Mutating a helical minibinder against a Bacillaceae kinase

The target, a Bacillaceae kinase or possibly one domain of it: MTIDIGSVVKARYKTGSYVGRIKEERGKFYLVEILAVLKHPQQGDLHHPKETEDVFFHERRALAQHEKANIPKTAVSAYMDTVPDYSDSLRAAVQQLKHDLEQQPASRYQELALANVETLKKDYFK

The starting minibinder, 77 residues long: SDEEVERLQRRADELEERDREAPLEELREIRRDVAQLKRDVFEALRRSGERAPYRKAAMDADDLLDMVEELERAAAQ

In silico complex, binder last:
């Protein structure tokens, strides 16, 4: 794995996954510029994803195109495929999240998460 | 008032700054402090009627806890 400034990488960030470009090295972190979405973030609380009591059920957006994030080096790996179009990748990632949620047993978590997905789709794809 | 959410956000920023170079034992301490911050922010969120600045602070605290836990796991290897 050969990763340095300018490398195109796969990066995991807050339950989402992205294609990005290394802009800077910052100790235990890289500053990563987002190029595409591979996996949309999960909805709700990261530490209690299936609970709705005593937590706030957050709406979580994917990182925007060209947004920069500090990502732990351990969450970064080589990306060896073509970089997809950001908009196409976001659409595909949102659809996959919806599909995955629809395959789960009916639950309040599923209902809240699917409601967030519909709100996000309206915002992303006006 | 928004002074409470601003104090909570500064506390989050200080904890985030510490984790950049922290060794494993300090990361464990930071994780505990961030977990407490998350609880404190959640209570403030509820008292505020879930106003937007507090919703953001709550999500940021949750994210910070996830980040610190990832750093802790990496350092333990």
């Amino acid at each position: 794995m050969t990763i340095d400034i300018g490398s195109v990488v796969k990066a995991r960030y807050k339950t989402g996954s992205y294609v990005g470009r290394i802009k800077e090295e910052r100790g235990k972190f890289y500053l990563v510029e987002i190029l595409a979405v591979l996996k949309h973030p999960q909805q709700g609380d990261l530490h209690h994803p299936k609970e709705t009591e005593d937590v706030f059920f957050h709406e979580r957006r994917a990182l925007a195109q060209h947004e920069k994030a500090n990502i732990p080096k351990t969450a970064v790996s080589a990306y060896m495929d073509t970089v997809p179009d950001y908009s196409d990748s976001l659409r595909a990632a949102v659809q996959q999240l919806k599909h995955d949620l629809e395959q789960q047993p009916a639950s309040r978590y599923q209902e809240l998460a699917l409601a967030n997905v519909e709100t996000l789709k309206k915002d992303y794809f006006k | 008032s928004d002074e409470e959410v601003e104090r909570l956000q500064r506390r989050a920023d200080e904890l985030e700054e510490r984790d950049r170079e922290a060794p494993l034992e300090e990361l464990r301490e930071i994780r505990r402090d961030v977990a407490q911050l998350k609880r404190d922010v959640f209570e403030a969120l509820r008292r505020s009627g879930e106003r937007a600045p507090y919703r953001k602070a709550a999500m940021d605290a949750d994210d910070l806890l996830d980040m610190v836990e990832e750093l802790e796991r990496a350092a333990a290897q």

The site on the target is mostly loops. It offers hydrophobic side chains at Phe29, Leu46, Phe56 and Pro72, among charged and polar ones such as Lys14, Asp45, His47 and Arg60. The binder meets it mainly with helix 3. All structures and outcomes here are model predictions rather than measurements.

What does D66L do in binder helix 3? It is predicted to weaken binding, so the starting design stays. Asp66 rests against target Leu46, a plausible partner for leucine, but the mutant cannot be placed reliably on the target, leaving the cause unclear.

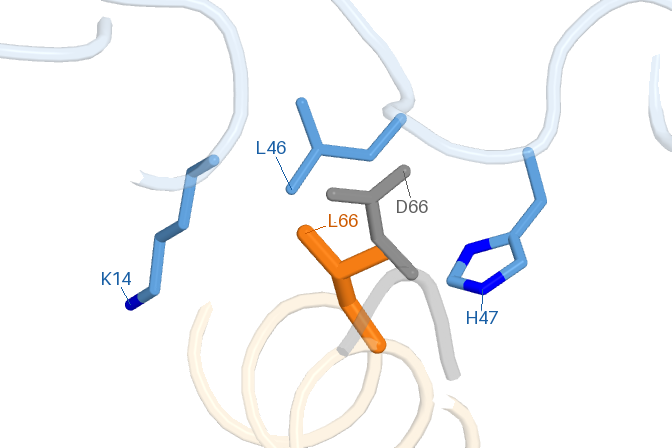
D66L, with the old side chain gray, the new one orange and target Lys14, Leu46 and His47 blue. Each close-up shows one of several predicted models, with close polar atoms joined by dashes; only those that persist from model to model count as bonds in the text.

How does R55G/A58K fare in the same helix? This mutant is far less likely to bind, by the model, and is dropped. Arg55 lay against target Phe56, and Ala58 grazed target His58. No dependable complex emerges; glycine may loosen the helix, and lysine may crowd the interface.

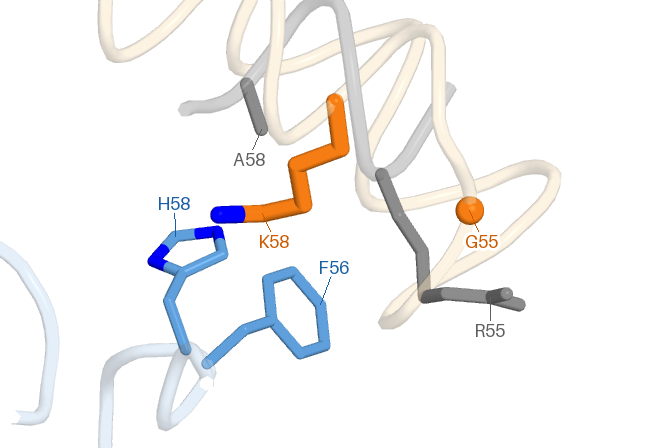
R55G/A58K beside target Phe56 and His58.

What about D62H/E69L, also in helix 3? The pair is predicted to be very damaging, and its placement is uncertain. Asp62 made a salt bridge to target Arg60 and hydrogen bonds to target His47 and the Leu46 backbone, while Glu69 also bonded to His47. Disrupting this polar network is a likely cause.

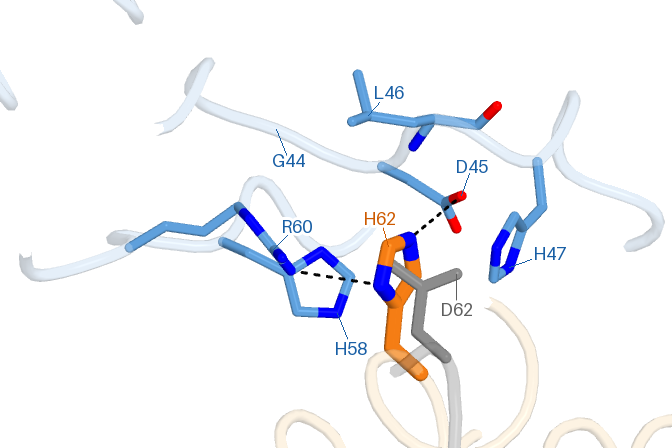
D62H among target Gly44, Asp45, Leu46, His47, His58 and Arg60.

What happens with L45A in helix 2? It is predicted to strengthen binding and gives the best design so far. Alanine still touches target Phe56, but binder Phe42 and Arg51 replace Glu50 and Arg55 around that ring, and Arg51 hydrogen-bonds to the target Val55 backbone. The smaller side chain may let the binder settle differently against this loop.

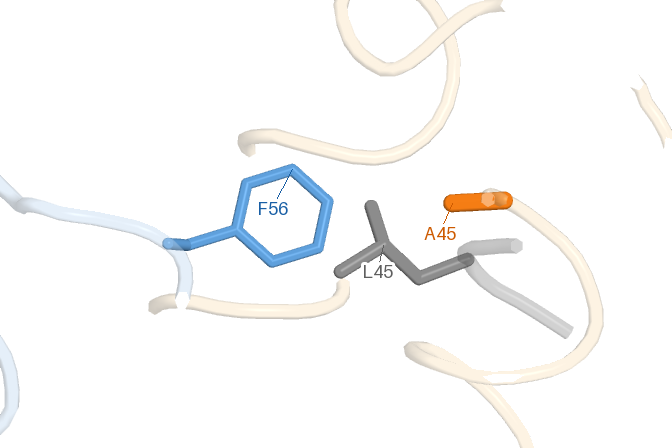
L45A near target Phe56, with the old binder laid onto the new pose.

Does adding R20L in helix 1 matter? Predicted binding is about unchanged, and the mutation is not kept. Arg20 had no consistent partner, whereas leucine meets target Phe29 and forms a backbone hydrogen bond with target Lys28. New contacts alone need not make a better design.

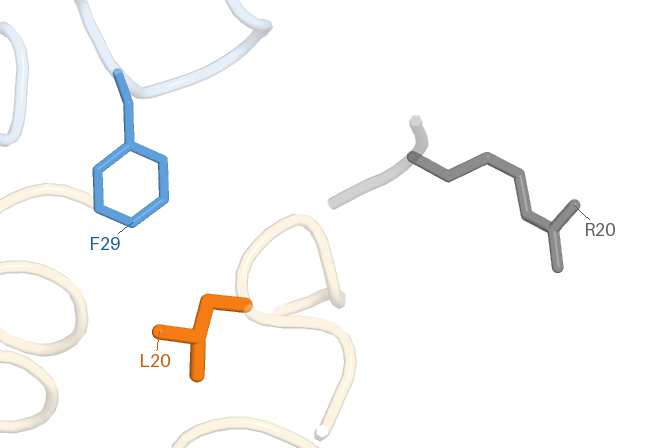
R20L near target Phe29, with the old binder overlaid on the new pose.

And R20L/D66L together? This mutant is a better predicted binder, so both mutations join L45A in the best design so far. Leu20 lies on target Phe29, and Leu66 reaches target Lys14 as well as Leu46, probably burying more nonpolar surface. Since R20L alone made little difference, D66L helps here although it hurt the starting design: a mutation's effect can depend on the rest of the sequence.

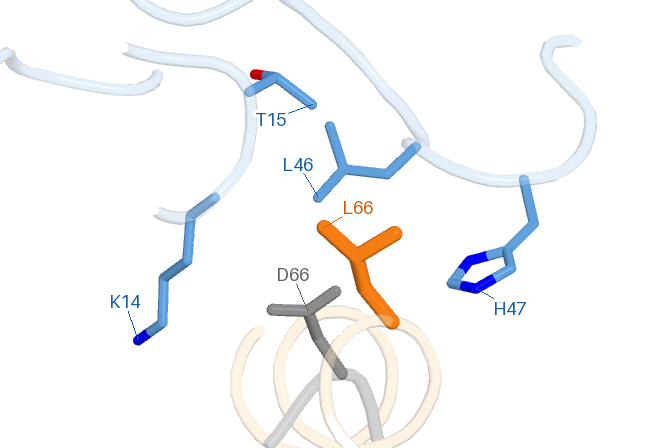
D66L with target Lys14, Thr15, Leu46 and His47.

What follows from R55F/E69A in helix 3? The model makes this mutant less likely to bind. Phenylalanine keeps the arginine's contact with target Phe56, but alanine cannot make Glu69's hydrogen bond to target His47. That loss may be responsible, though the mutations are not separated.

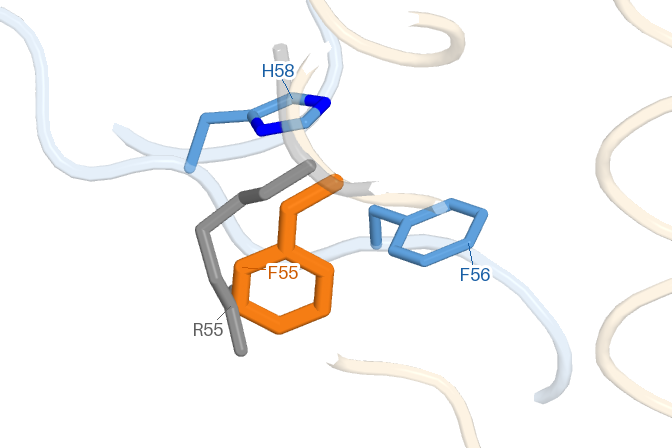
R55F beside target Phe56 and His58.

How does R51Y, early in helix 3, compare? It is predicted to be tolerated, without an advantage, so Arg51 stays. Arginine's hydrogen bonds to the target backbone at Glu53 and Val55 give way to tyrosine packing against Val55, while contact with target Phe56 persists. The exchange seems roughly even.

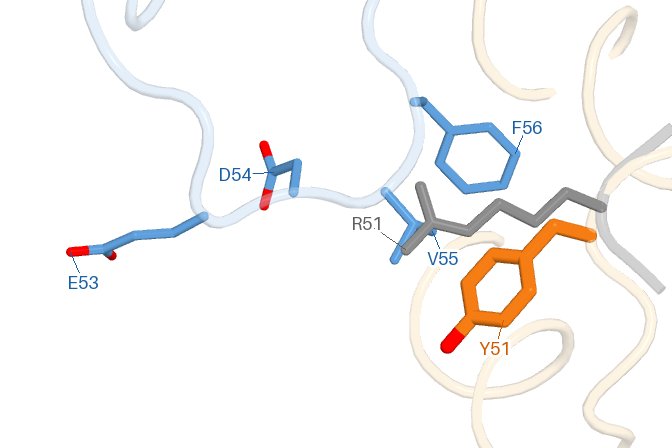
R51Y along target Glu53, Asp54, Val55 and Phe56.

What is the effect of E21K/D62E? It yields a poorer predicted binder. In helix 1, Lys21 loses the glutamate's hydrogen bond to the target Lys28 backbone. Glu62 keeps the aspartate's polar partners, but binder Asp63 loses its salt bridge to target Arg60, suggesting that the extra length disturbs its neighbor.

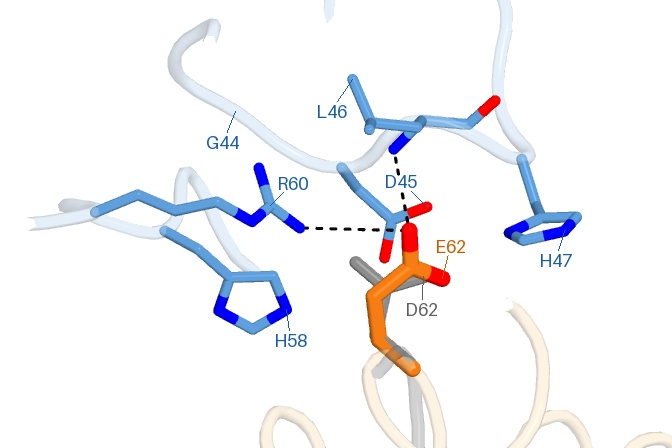
D62E among target Gly44, Asp45, Leu46, His47, His58 and Arg60.

Where does D62N/E69S lead? Binding is predicted to weaken. Asparagine removes a like-charge pairing with target Asp45, but the salt bridge to target Arg60 becomes a hydrogen bond, and the short Ser69 scarcely reaches target His47. These losses may outweigh the relief from repulsion.

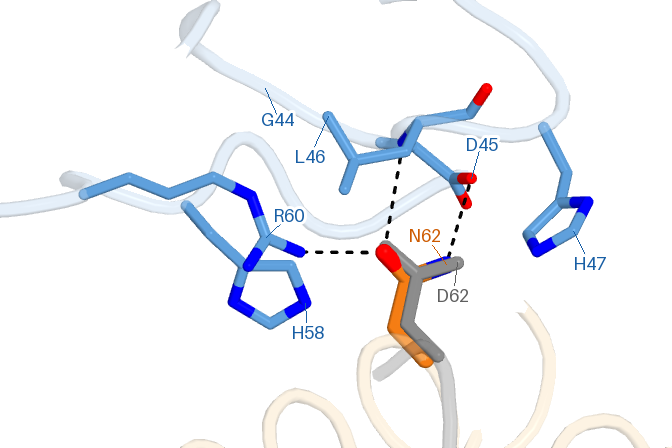
D62N with target Gly44, Asp45, Leu46, His47, His58 and Arg60.

What does A58K/L66A bring? It is predicted to be severely damaging. Lys58 stays against target Phe56 and gains a salt bridge to target Asp45, but Ala66 gives up packing on target Lys14 and Leu46, making only a backbone hydrogen bond with target His47. Lost packing, bulk at position 58, or both could explain it.

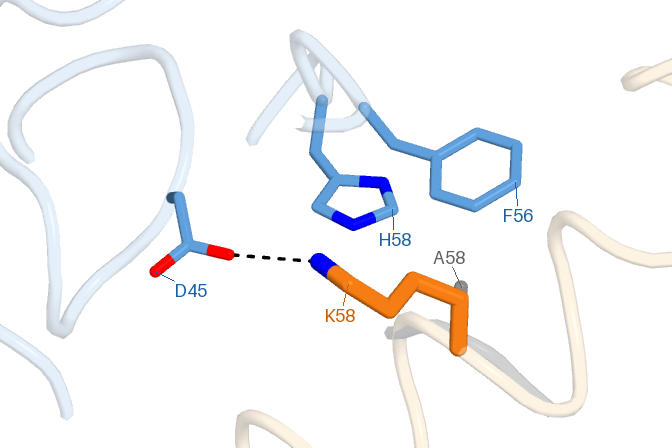
A58K near target Asp45, Phe56 and His58.

How about R55H/M59Y in helix 3? This mutant is less likely to bind, by the model. Position 55 leaves target Phe56 to hydrogen-bond with target His58, while Tyr59 touches target Arg60 in addition to the methionine's partner, His58. These contacts do not clearly explain the decline.

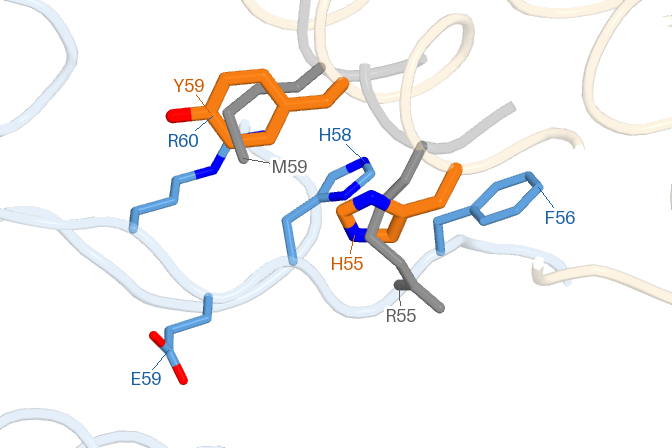
R55H/M59Y with target Phe56, His58, Glu59 and Arg60.

What changes with L20F? The mutation is predicted to weaken binding. Either side chain meets target Phe29, but binder Met67 now loses contact with target Pro72. The larger, stiffer ring may shift the fit nearby.

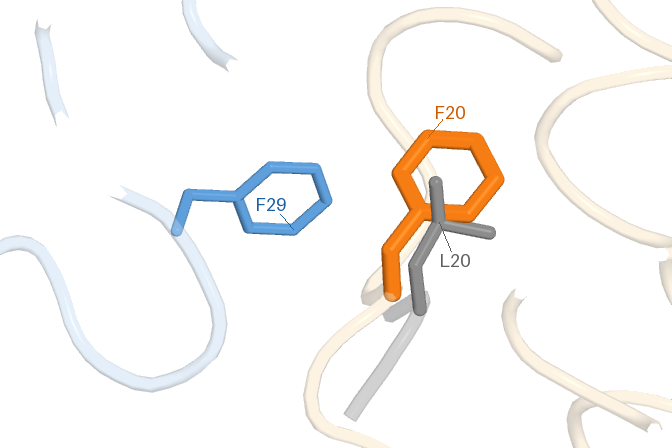
L20F beside target Phe29.

What does R51W do? It leaves predicted binding about the same and is not adopted. Tryptophan rests on target Asp54 and Phe56 and forgoes the arginine's bonds to the target backbone. As with tyrosine, packing appears to compensate.

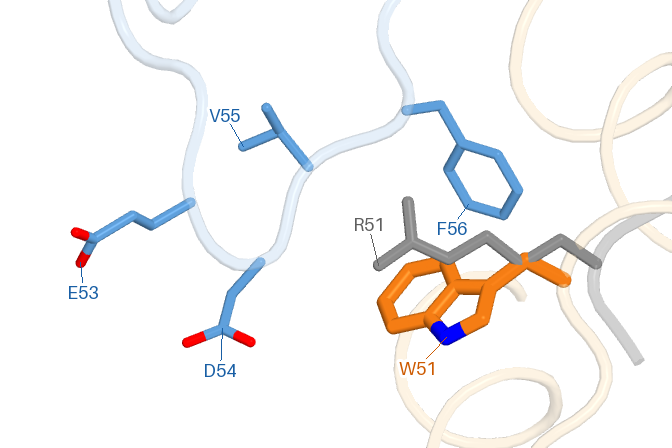
R51W along target Glu53, Asp54, Val55 and Phe56.

How does E21R/A74S turn out? It is a poorer predicted binder. Arg21 touches target Phe29 in place of the glutamate's contacts with target Gly27 and Lys28, while position 74, late in helix 3, still only brushes target Thr74. A positive charge near target Arg26 and Lys28 may be unfavorable, which would also fit the mutant carrying E21K.

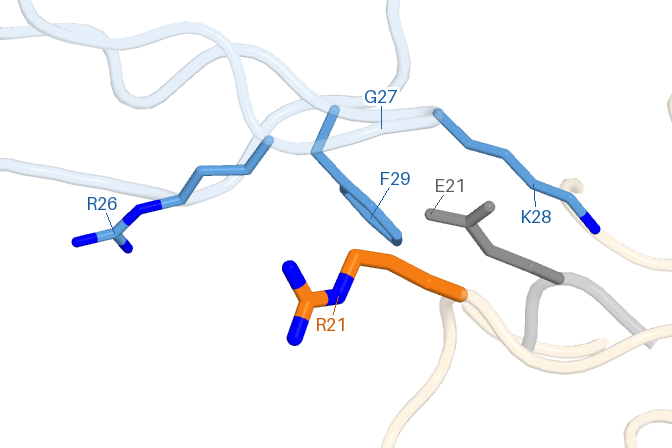
E21R near target Arg26, Gly27, Lys28 and Phe29.

What comes of Y54N/L65Y in helix 3? The pair is predicted to weaken binding greatly, and no reliable arrangement is found. Tyr54 lay against target Phe56 and Leu65 against target His47. Asparagine may remove useful aromatic packing, and tyrosine may be too large at position 65.

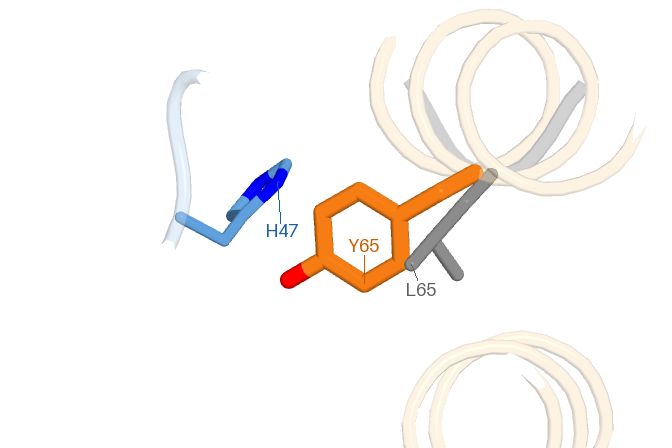
L65Y beside target His47.

And E21S/A22E, where helix 1 runs into a loop? It is predicted to be tolerated but no better, and is not kept. Ser21 still contacts target Lys28, including a backbone hydrogen bond, and position 22 only skims that residue before and after. Glu21's negative charge seems dispensable.

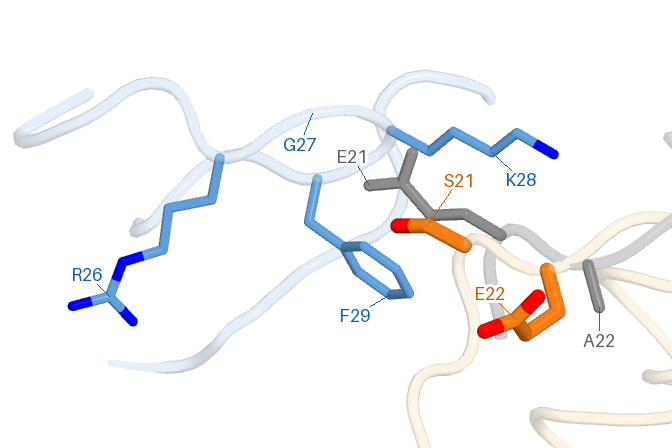
E21S/A22E near target Arg26, Gly27, Lys28 and Phe29.

What happens with D19L/E70Y? This mutant is far more likely to bind, by the model, and becomes the best design so far. In helix 3, Tyr70 trades the glutamate's salt bridge with target Arg12 for packing on target Pro72, Thr74 and Ala75, plus hydrogen bonds to the latter two. A ring tipped with a hydroxyl can serve both roles. In helix 1, previously unengaged position 19 gains a backbone hydrogen bond with target Lys28, and binder Leu20 reaches target Asn70. Neither mutation is tested alone, so the credit belongs to the pair.

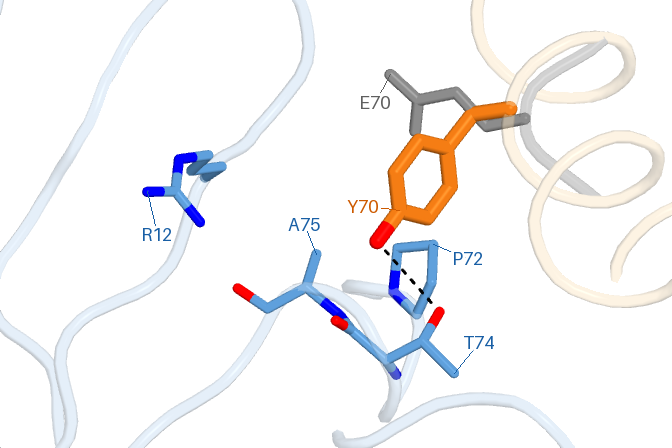
E70Y with target Arg12, Pro72, Thr74 and Ala75.

What does E21Y/A74F do on that background? It is predicted to be damaging and is dropped. Position 21 still hardly meets target Lys28, and Phe74 sits on target Thr74 as alanine did. The contacts offer no clear reason.

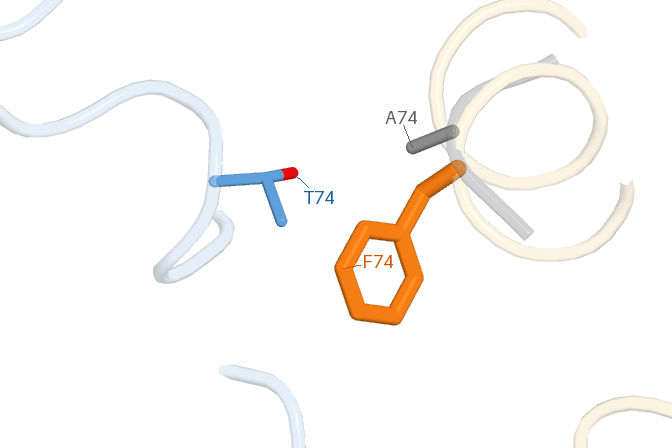
A74F beside target Thr74.

The best design overall, a far better predicted binder than the start, carries D19L/R20L/L45A/D66L/E70Y: SDEEVERLQRRADELEERLLEAPLEELREIRRDVAQLKRDVFEAARRSGERAPYRKAAMDADDLLLMVEYLERAAAQ

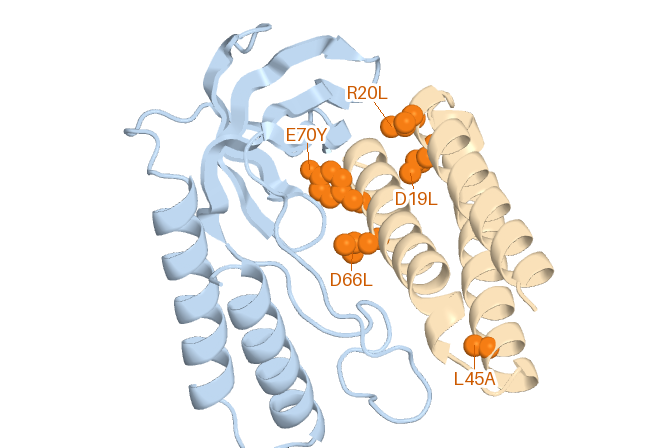
The final complex, with the target pale blue, the binder pale orange and side chains that differ from the start as orange spheres.

What, then, does this target want from a binder? The predictions favor a polar center on helix 3, with binder Asp62 and Glu69 bonding to target His47, Asp62 and Asp63 pairing with target Arg60, and Asp63 with target Lys14. Around it they favor well-fitted packing. Target Phe56 is enclosed by the binder's small Ala45 and Ala58 and aromatic Phe42 and Tyr54, with arginine, tyrosine or tryptophan serving about equally at position 51. Leucines at binder positions 20 and 66 work in combination, and Tyr70, introduced with Leu19, covers the target patch around Pro72.

The predictions disfavor phenylalanine at binder position 20. With less certainty, because the mutations came in pairs, they also argue against replacing binder Asp62, Glu69 or Arg55, putting lysine at 58 or a positive charge at 21, trimming Leu66 to alanine, and shrinking Tyr54 while enlarging Leu65.